# Mutating an antibody Fv against ribosomal protein bS6

The target is small ribosomal subunit protein bS6 from Ruthia magnifica subsp. Calyptogena magnifica.

Target sequence: MRHYEITLIVHPDQSAQVGTMMEKYKEIITTGGGKIHRKEDWGRKHLAYPIKKIYKAHYLMMNIECDQEVLDKLNYNFRFNDAILRNLIISEDGVITTPSIMMANKDKEKGRS

Starting Fv, numbered sequentially along each chain: VH: EVQLVQSGAEVKKPGSSVKVSCKASGGTLSNYFFSWVRQAPGQGLEWMGVIDPKDGDTNYAQKFQGRVTITADESTSTAYMELSSLRSEDTAVYYCARTADILVPGAAREYWGQGTLVTVSS VL: NFMLTQPHSVSESPGKTVTISCTRSSGDDGFENVQWYQQRPGSAPTTVIYDMNHRPSGVPDRFSGSIDSSSNSASLTISGLKTEDEADYYCQSYDEESVIKVFGGGTKLTVL

A model of the two together, with the target as the first chain:
Amino acid sequence: MRHYEITLIVHPDQSAQVGTMMEKYKEIITTGGGKIHRKEDWGRKHLAYPIKKIYKAHYLMMNIECDQEVLDKLNYNFRFNDAILRNLIISEDGVITTPSIMMANKDKEKGRS
Amino acid sequence: EVQLVQSGAEVKKPGSSVKVSCKASGGTLSNYFFSWVRQAPGQGLEWMGVIDPKDGDTNYAQKFQGRVTITADESTSTAYMELSSLRSEDTAVYYCARTADILVPGAAREYWGQGTLVTVSS
Amino acid sequence: NFMLTQPHSVSESPGKTVTISCTRSSGDDGFENVQWYQQRPGSAPTTVIYDMNHRPSGVPDRFSGSIDSSSNSASLTISGLKTEDEADYYCQSYDEESVIKVFGGGTKLTVL
Repeated sequence: MRHYEITLIVHPDQSAQVGTMMEKYKEIITTGGGKIHRKEDWGRKHLAYPIKKIYKAHYLMMNIECDQEVLDKLNYNFRFNDAILRNLIISEDGVITTPSIMMANKDKEKGRS
Repeated sequence: EVQLVQSGAEVKKPGSSVKVSCKASGGTLSNYFFSWVRQAPGQGLEWMGVIDPKDGDTNYAQKFQGRVTITADESTSTAYMELSSLRSEDTAVYYCARTADILVPGAAREYWGQGTLVTVSS
Repeated sequence: NFMLTQPHSVSESPGKTVTISCTRSSGDDGFENVQWYQQRPGSAPTTVIYDMNHRPSGVPDRFSGSIDSSSNSASLTISGLKTEDEADYYCQSYDEESVIKVFGGGTKLTVL
């Protein structure tokens, strides 16, 4: 089991479906014996550079613990989900459960996200 | 920690081309965007263009469209900017910058190279 | 296509507060995608504010950013000025129509 931080950038037209997406990924992780230690919805954010002329996207983040088989399934699902513009998976040293700085900043940006 | 190391200063004649390199230490290119920004002596910053190394997609400022080509080589972790048909007003320091703001927001994601002085003179 | 206008220079005494403005020449409501860069002489720029008002790790909390959408303007505020803050400051946003980034003209901050 290894620890990962996963950031998903979801097409803004699919913001209403992010809950369903995250439940799907949670099921993949837990069915494969993994765990989710932190899960955050950062809402719609400006991209630093537009992707395919999309300048805002819905950001989702999670910290998970899983084996390589689960990670491969997740990568497959991200690659073939047209709503996901980008994903980034970073290895982590251990469990992270404290809210990220993006959740504190999100609260300050209420009314603009 | 990520560092961007650019190629050395160059002196060029009008009408020629220059190709500046930007090597990213300790990492791959494909998770990040690379942009090029120049600064003429005593002037402000001017954005030139960007590459997504994952698929080679580029976008250039209109001023440079047709003269600039930005490329990336994943095997050497190096991005390149080539500017053709050089003129004296192209004399500037050229910076590369790496950003992950589209994938990993939060703390500063932009890293800048040290800059490359290109002097265009006859 | 728009321009970002900054004052050419500002000055203020150590310990005081300065505000640097960045005005967008045109555009609809939602002037939201704003970055601020600091450039010391002879050095590459560094990010001090991104996405309107966020500080990167390592940037002191005396740096803050804000947006006033009604006036199409953004501001960088530096409180408790130190001599080390003397630098050029650039705002940056992108033009949605042309999908390019635009820098302001830059502001030279002098700390007297």

Every structure here is predicted, and every verdict on binding is computed from those structures rather than measured.

## 1. Heavy K54->R

Heavy K54, in CDR-H2, has no steady contact with the target. Is K54->R expected to enhance or reduce affinity?

Prediction: Neither, so the starting design remains the parent. The pose shifts, and the arginine lies against target R86, where repulsion between like charges may offset the added packing.

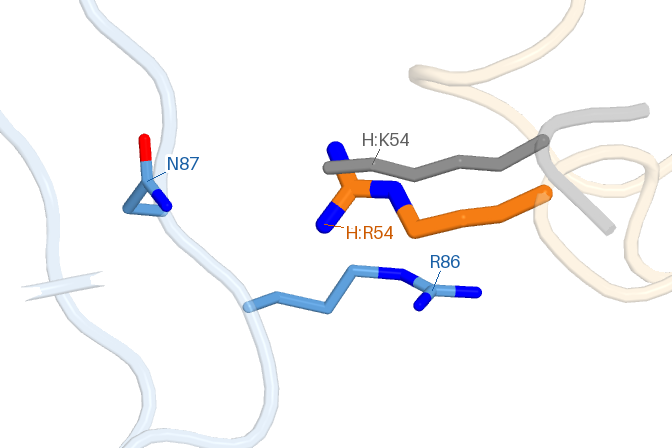
Heavy K54->R near target R86 and N87, with the old side chain gray, the new one orange and target residues blue. The close-ups each come from a single predicted structure, whose polar contacts are dashed; some don't hold up in repeat predictions, and the text doesn't count them.

## 2. Light S98->G

Light S98, in CDR-L3, also lacks a steady partner. With S98->G, is binding tightened or loosened?

Prediction: Seemingly neither, and the parent stays. In a shifted pose, glycine only grazes target P50, K53 and Y55. The serine hydroxyl probably contributes little.

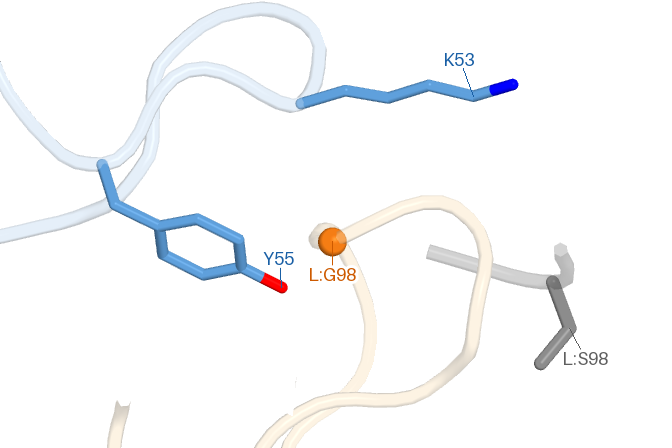
Light S98->G near target K53 and Y55, with the old binder laid onto the new pose.

## 3. Light F31->W

Light F31, in CDR-L1, makes no consistent target contact. Can you tell whether F31->W damages the interface?

Prediction: Yes, binding likely suffers, so we keep phenylalanine. No reliable pose emerges to explain why, though the larger ring might disturb its own loop.

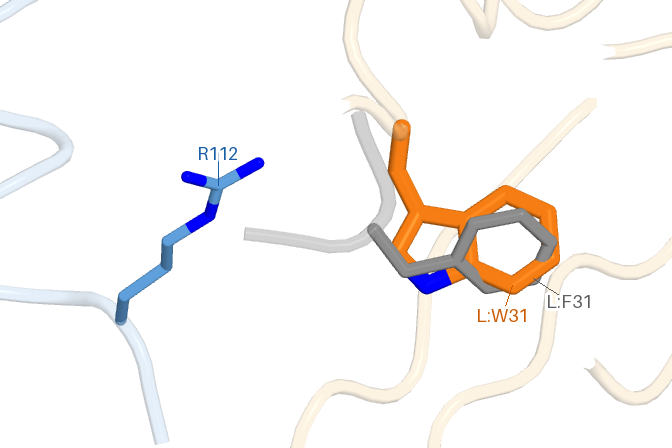
Light F31->W near target R112, with the old binder overlaid on the new pose.

## 4. Light H54->K + light Y94->S

Light H54, in CDR-L2, packs against target N105 and hydrogen-bonds to it. Light Y94, in CDR-L3, rests on target P50 and Y55. Should we expect H54->K + Y94->S to enhance or reduce affinity?

Prediction: Expected to reduce it, and neither mutation is kept. The pose is too uncertain to read. Losing ring packing is a plausible cause, but this pair alone cannot tell us which ring matters.

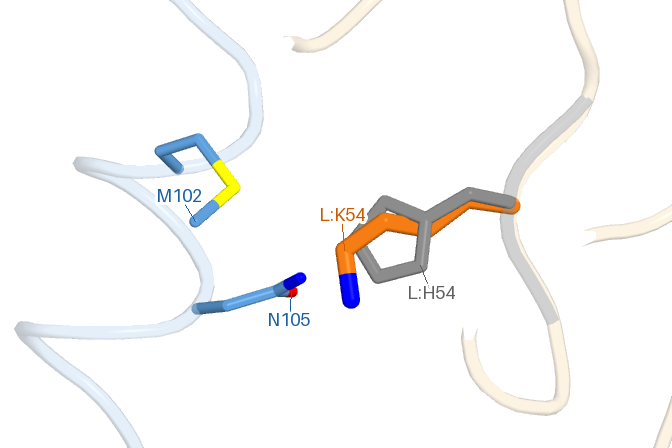
Light H54->K near target M102 and N105, with the old binder overlaid on the new pose.

## 5. Light H54->K

Now only light H54, the partner of target N105, changes. Does H54->K tighten or loosen binding?

Prediction: Seemingly neither, and the parent stays. The pose is again uncertain, but the comparison suggests that light Y94->S, alone or in combination, causes the loss in design 4.

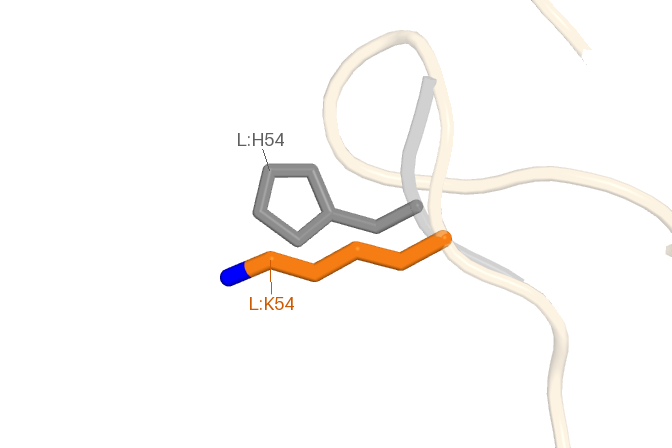
Light H54->K, with the old binder overlaid on the new pose and no target residue near enough to draw.

## 6. Heavy D101->V

Heavy D101, in CDR-H3, sits against target A48. Would you say D101->V damages the interface?

Prediction: No, it likely benefits binding, and this becomes the parent. The pose shifts: valine meets target I51 and R86, while heavy L103 reaches target A48 and heavy V104 reaches target W42. Burying a carboxylate is costly, so a nonpolar side chain probably suits this largely hydrophobic patch better.

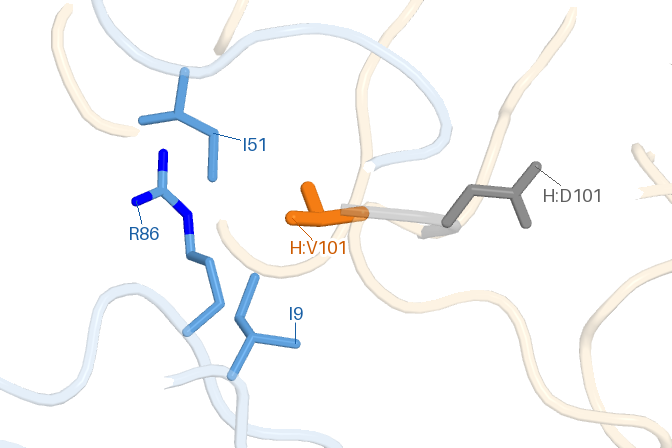
Heavy D101->V among target I9, I51 and R86, with the old binder overlaid on the new pose.

## 7. Heavy K54->R + heavy G106->S

In this parent, heavy K54 lies against target R86, and heavy G106 in CDR-H3 brushes target I90. Is K54->R + G106->S expected to raise or lower affinity?

Prediction: Neither, so the pair is left behind. Arginine keeps the same like-charge contact, and serine hydrogen-bonds to target E5. That bond may merely replace one with water.

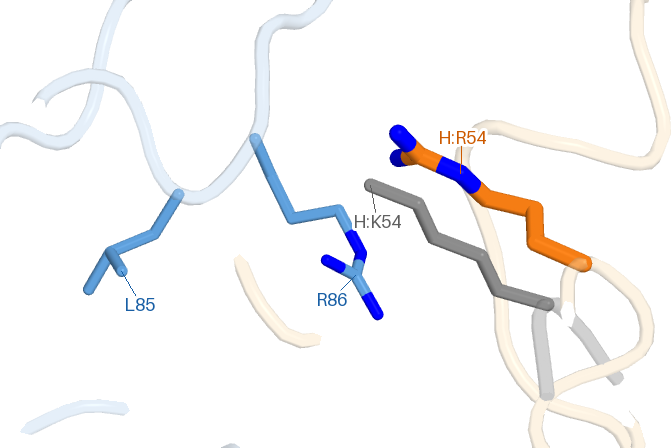
Heavy K54->R near target L85 and R86.

## 8. Heavy D57->Q

Heavy D57, in CDR-H2, forms a salt bridge with target K52. With D57->Q, is binding tightened or loosened?

Prediction: Neither, by the look of it, and the parent stands. Glutamine finds no steady partner, and heavy D55 also loses its bridge to target K52. A bridge gained between light E32 and target K56 may compensate.

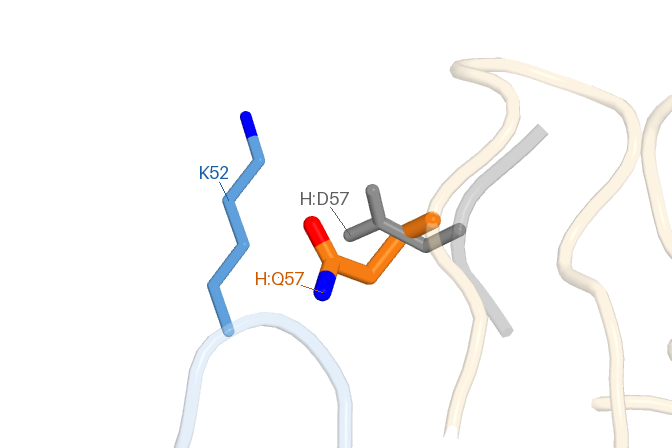
Heavy D57->Q near target K52.

## 9. Heavy F33->I + light E97->D

Heavy F33, in CDR-H1, contacts target Y49, while light E97, in CDR-L3, grazes target K53. Does F33->I + E97->D damage the interface?

Prediction: No, binding likely holds, though we keep the parent. Isoleucine still meets target Y49, and aspartate has no steady contact. Preserving hydrophobicity at one site and charge at the other may be enough.

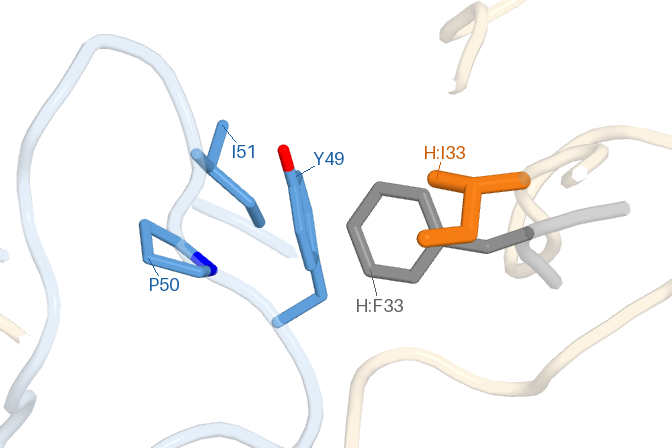
Heavy F33->I beside target Y49, P50 and I51.

## 10. Heavy N31->L + light E96->I

Heavy N31, in CDR-H1, just reaches target N87. Light E96, in CDR-L3, hydrogen-bonds to target H46 and leans on target Y55. Should N31->L + E96->I enhance or reduce affinity?

Prediction: Expected to do neither, so the parent is unchanged. Leucine settles against target L88, and isoleucine keeps target Y55 but gives up the hydrogen bond. Gains and losses may cancel.

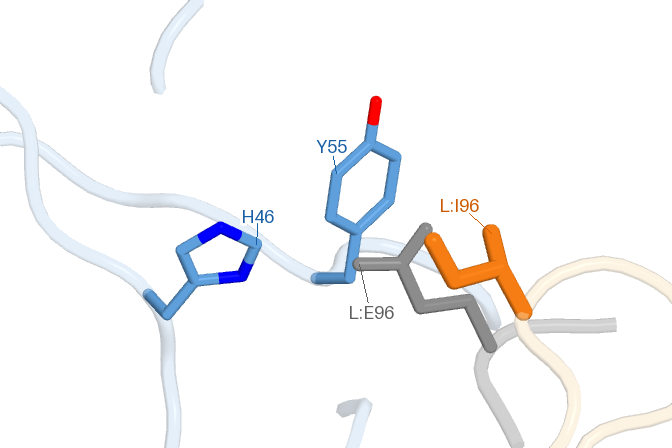
Light E96->I near target H46 and Y55.

## 11. Light E97->S

Light E97 has only that glancing contact with target K53. With E97->S, does binding tighten or loosen?

Prediction: It probably loosens, so glutamate stays. Serine brushes target Y55, which explains little. Since aspartate is tolerated in design 9, negative charge near target K53 may be useful.

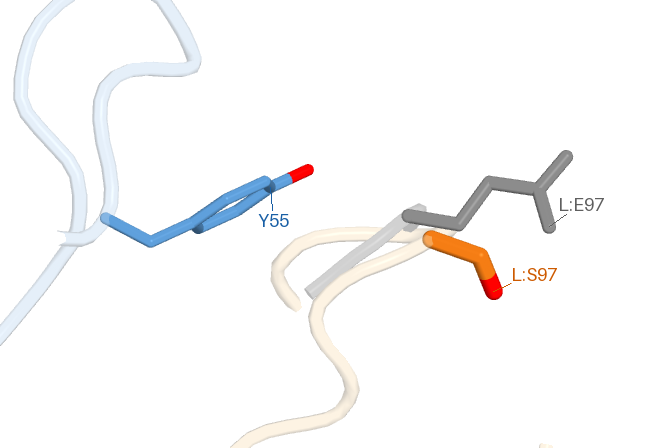
Light E97->S near target Y55.

## 12. Light E32->N

Light E32, in CDR-L1, rests against target H46. Can you tell whether E32->N harms the interface?

Prediction: No, binding likely benefits, and we carry the mutation forward. Asparagine only skims target R112. Light N33 gains target A48 and heavy A107 gains target L88, but light Y94 and E96 lose hydrogen bonds. The contacts offer no clear explanation, and the benefit may be indirect.

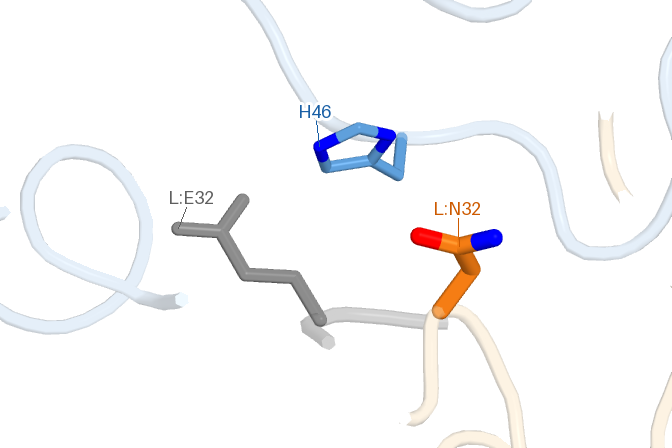
Light E32->N near target H46.

## 13. Light N33->Y + light V99->T

Light N33, in CDR-L1, touches target A48. Light V99, in CDR-L3, lies on target P50 and hydrogen-bonds through its backbone to target Y49. Is N33->Y + V99->T expected to enhance or reduce affinity?

Prediction: Expected to enhance it greatly, and both mutations enter the parent. Tyrosine packs against target H46, and threonine against target P50 and Y55. Heavy F33 gains target A48 and I51, while heavy W47 replaces heavy N59 in hydrogen-bonding to target Y49.

An aromatic ring offers histidine a broad surface, and threonine keeps valine's branched shape while adding polarity. Either could improve the fit, and we cannot divide the credit.

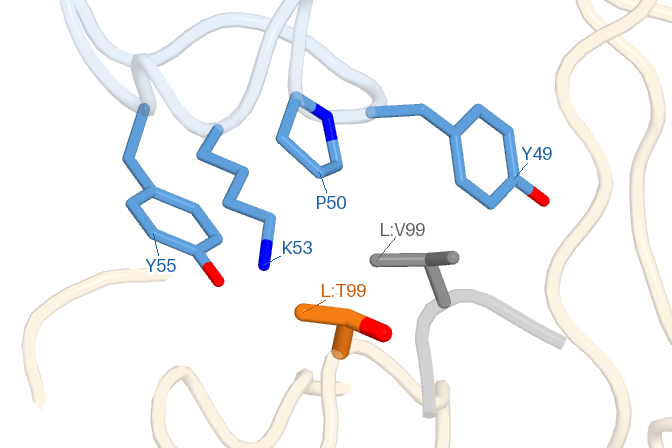
Light V99->T among target Y49, P50, K53 and Y55.

## 14. Light H54->E + light Y94->S

Light H54 still packs and hydrogen-bonds with target N105, and light Y94 contacts target Y55. With H54->E + Y94->S, is binding tightened or loosened?

Prediction: Probably loosened, so the parent stays. Glutamate keeps the hydrogen bond without the packing, and serine has no steady contact. As in design 4, suspicion falls on the lost tyrosine, although the glutamate is never tested alone.

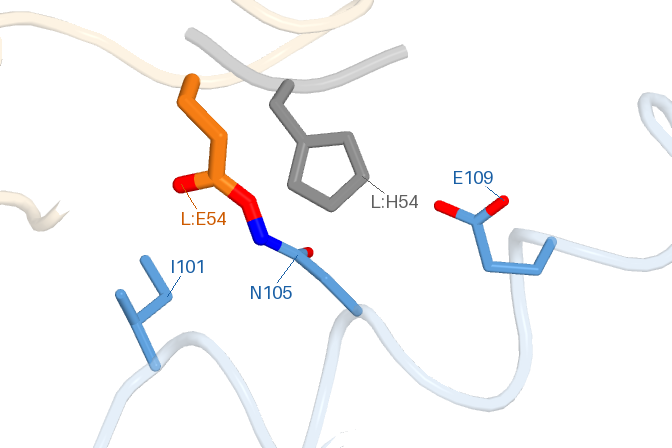
Light H54->E near target I101, N105 and E109.

## 15. Light M52->D

Light M52, in CDR-L2, lies against target R112. Would you say M52->D damages the interface?

Prediction: Yes, binding likely suffers badly, and methionine stays. Aspartate forms no salt bridge or other steady contact, and heavy W47 loses its hold on target Y49. The short acid may be unable to replace methionine's packing, and it adds negative charge beside light D51, which is already near target E109.

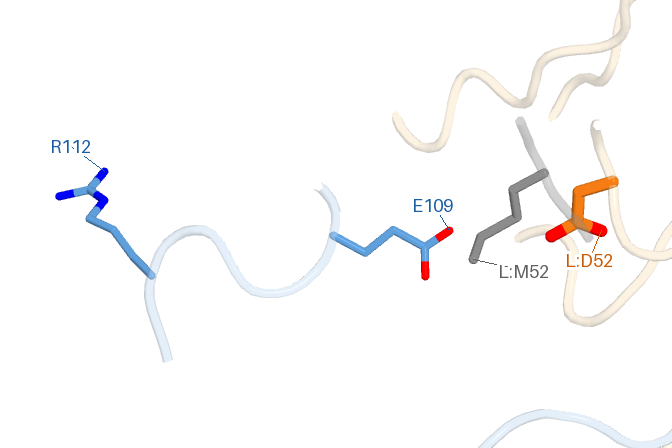
Light M52->D near target E109 and R112.

## 16. Heavy K54->E

Heavy K54 sits against target R86, positive beside positive. Is K54->E expected to enhance or reduce affinity?

Prediction: Expected to reduce it sharply, so lysine stays. Glutamate touches target R86 without forming a salt bridge, while heavy F33 loses target A48 and heavy W47 loses target Y49. Heavy D52 already pairs with that arginine in the parent, and heavy D55 and D57 share the loop. Lysine or arginine may balance these acids, whereas another acid may unsettle them.

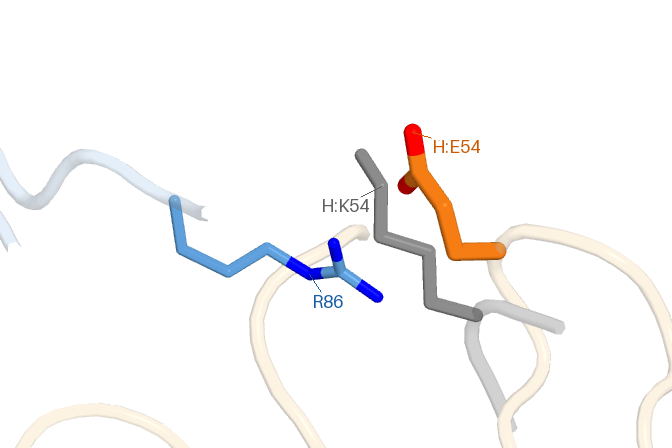
Heavy K54->E beside target R86.

## What does this target want from a binder?

The best is design 13, carrying heavy D101->V + light E32->N + light N33->Y + light V99->T. It is predicted to bind far better than the start, with a confidently modelled interface.

Final sequence: VH: EVQLVQSGAEVKKPGSSVKVSCKASGGTLSNYFFSWVRQAPGQGLEWMGVIDPKDGDTNYAQKFQGRVTITADESTSTAYMELSSLRSEDTAVYYCARTAVILVPGAAREYWGQGTLVTVSS VL: NFMLTQPHSVSESPGKTVTISCTRSSGDDGFNYVQWYQQRPGSAPTTVIYDMNHRPSGVPDRFSGSIDSSSNSASLTISGLKTEDEADYYCQSYDEESTIKVFGGGTKLTVL

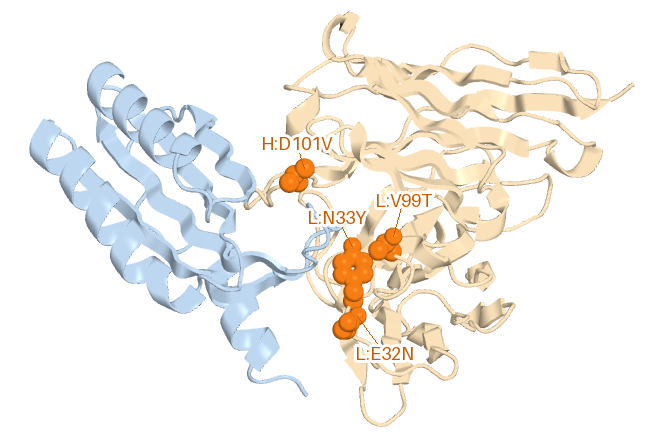
The whole final complex, with the target pale blue, the binder pale orange and side chains that differ from the start as orange spheres.

The predictions favor hydrophobic and aromatic side chains around the target loop from A48 to I51, with heavy F33, W47 and V50 surrounding target Y49. In CDR-H3 they favor valine over aspartate at heavy 101. This begins a nonpolar stretch through heavy P105 that covers target T7, I9, W42, Y59, L88, I90 and M102. Near target R86, the modelled interface uses a salt bridge from heavy D52 and prefers a positive side chain at heavy 54.

On the light chain, the predictions favor neutral N32 and the pairing of aromatic Y33 with small, branched T99. Light Y94 and E96 support target Y55, light M52 offers a long nonpolar side chain to target R112, and light H54 hydrogen-bonds to target N105.

They argue most strongly against acids at heavy 54 and light 52, even with a target arginine beside each. They also disfavor tryptophan at light 31 and, less certainly, serine at light 94 or 97.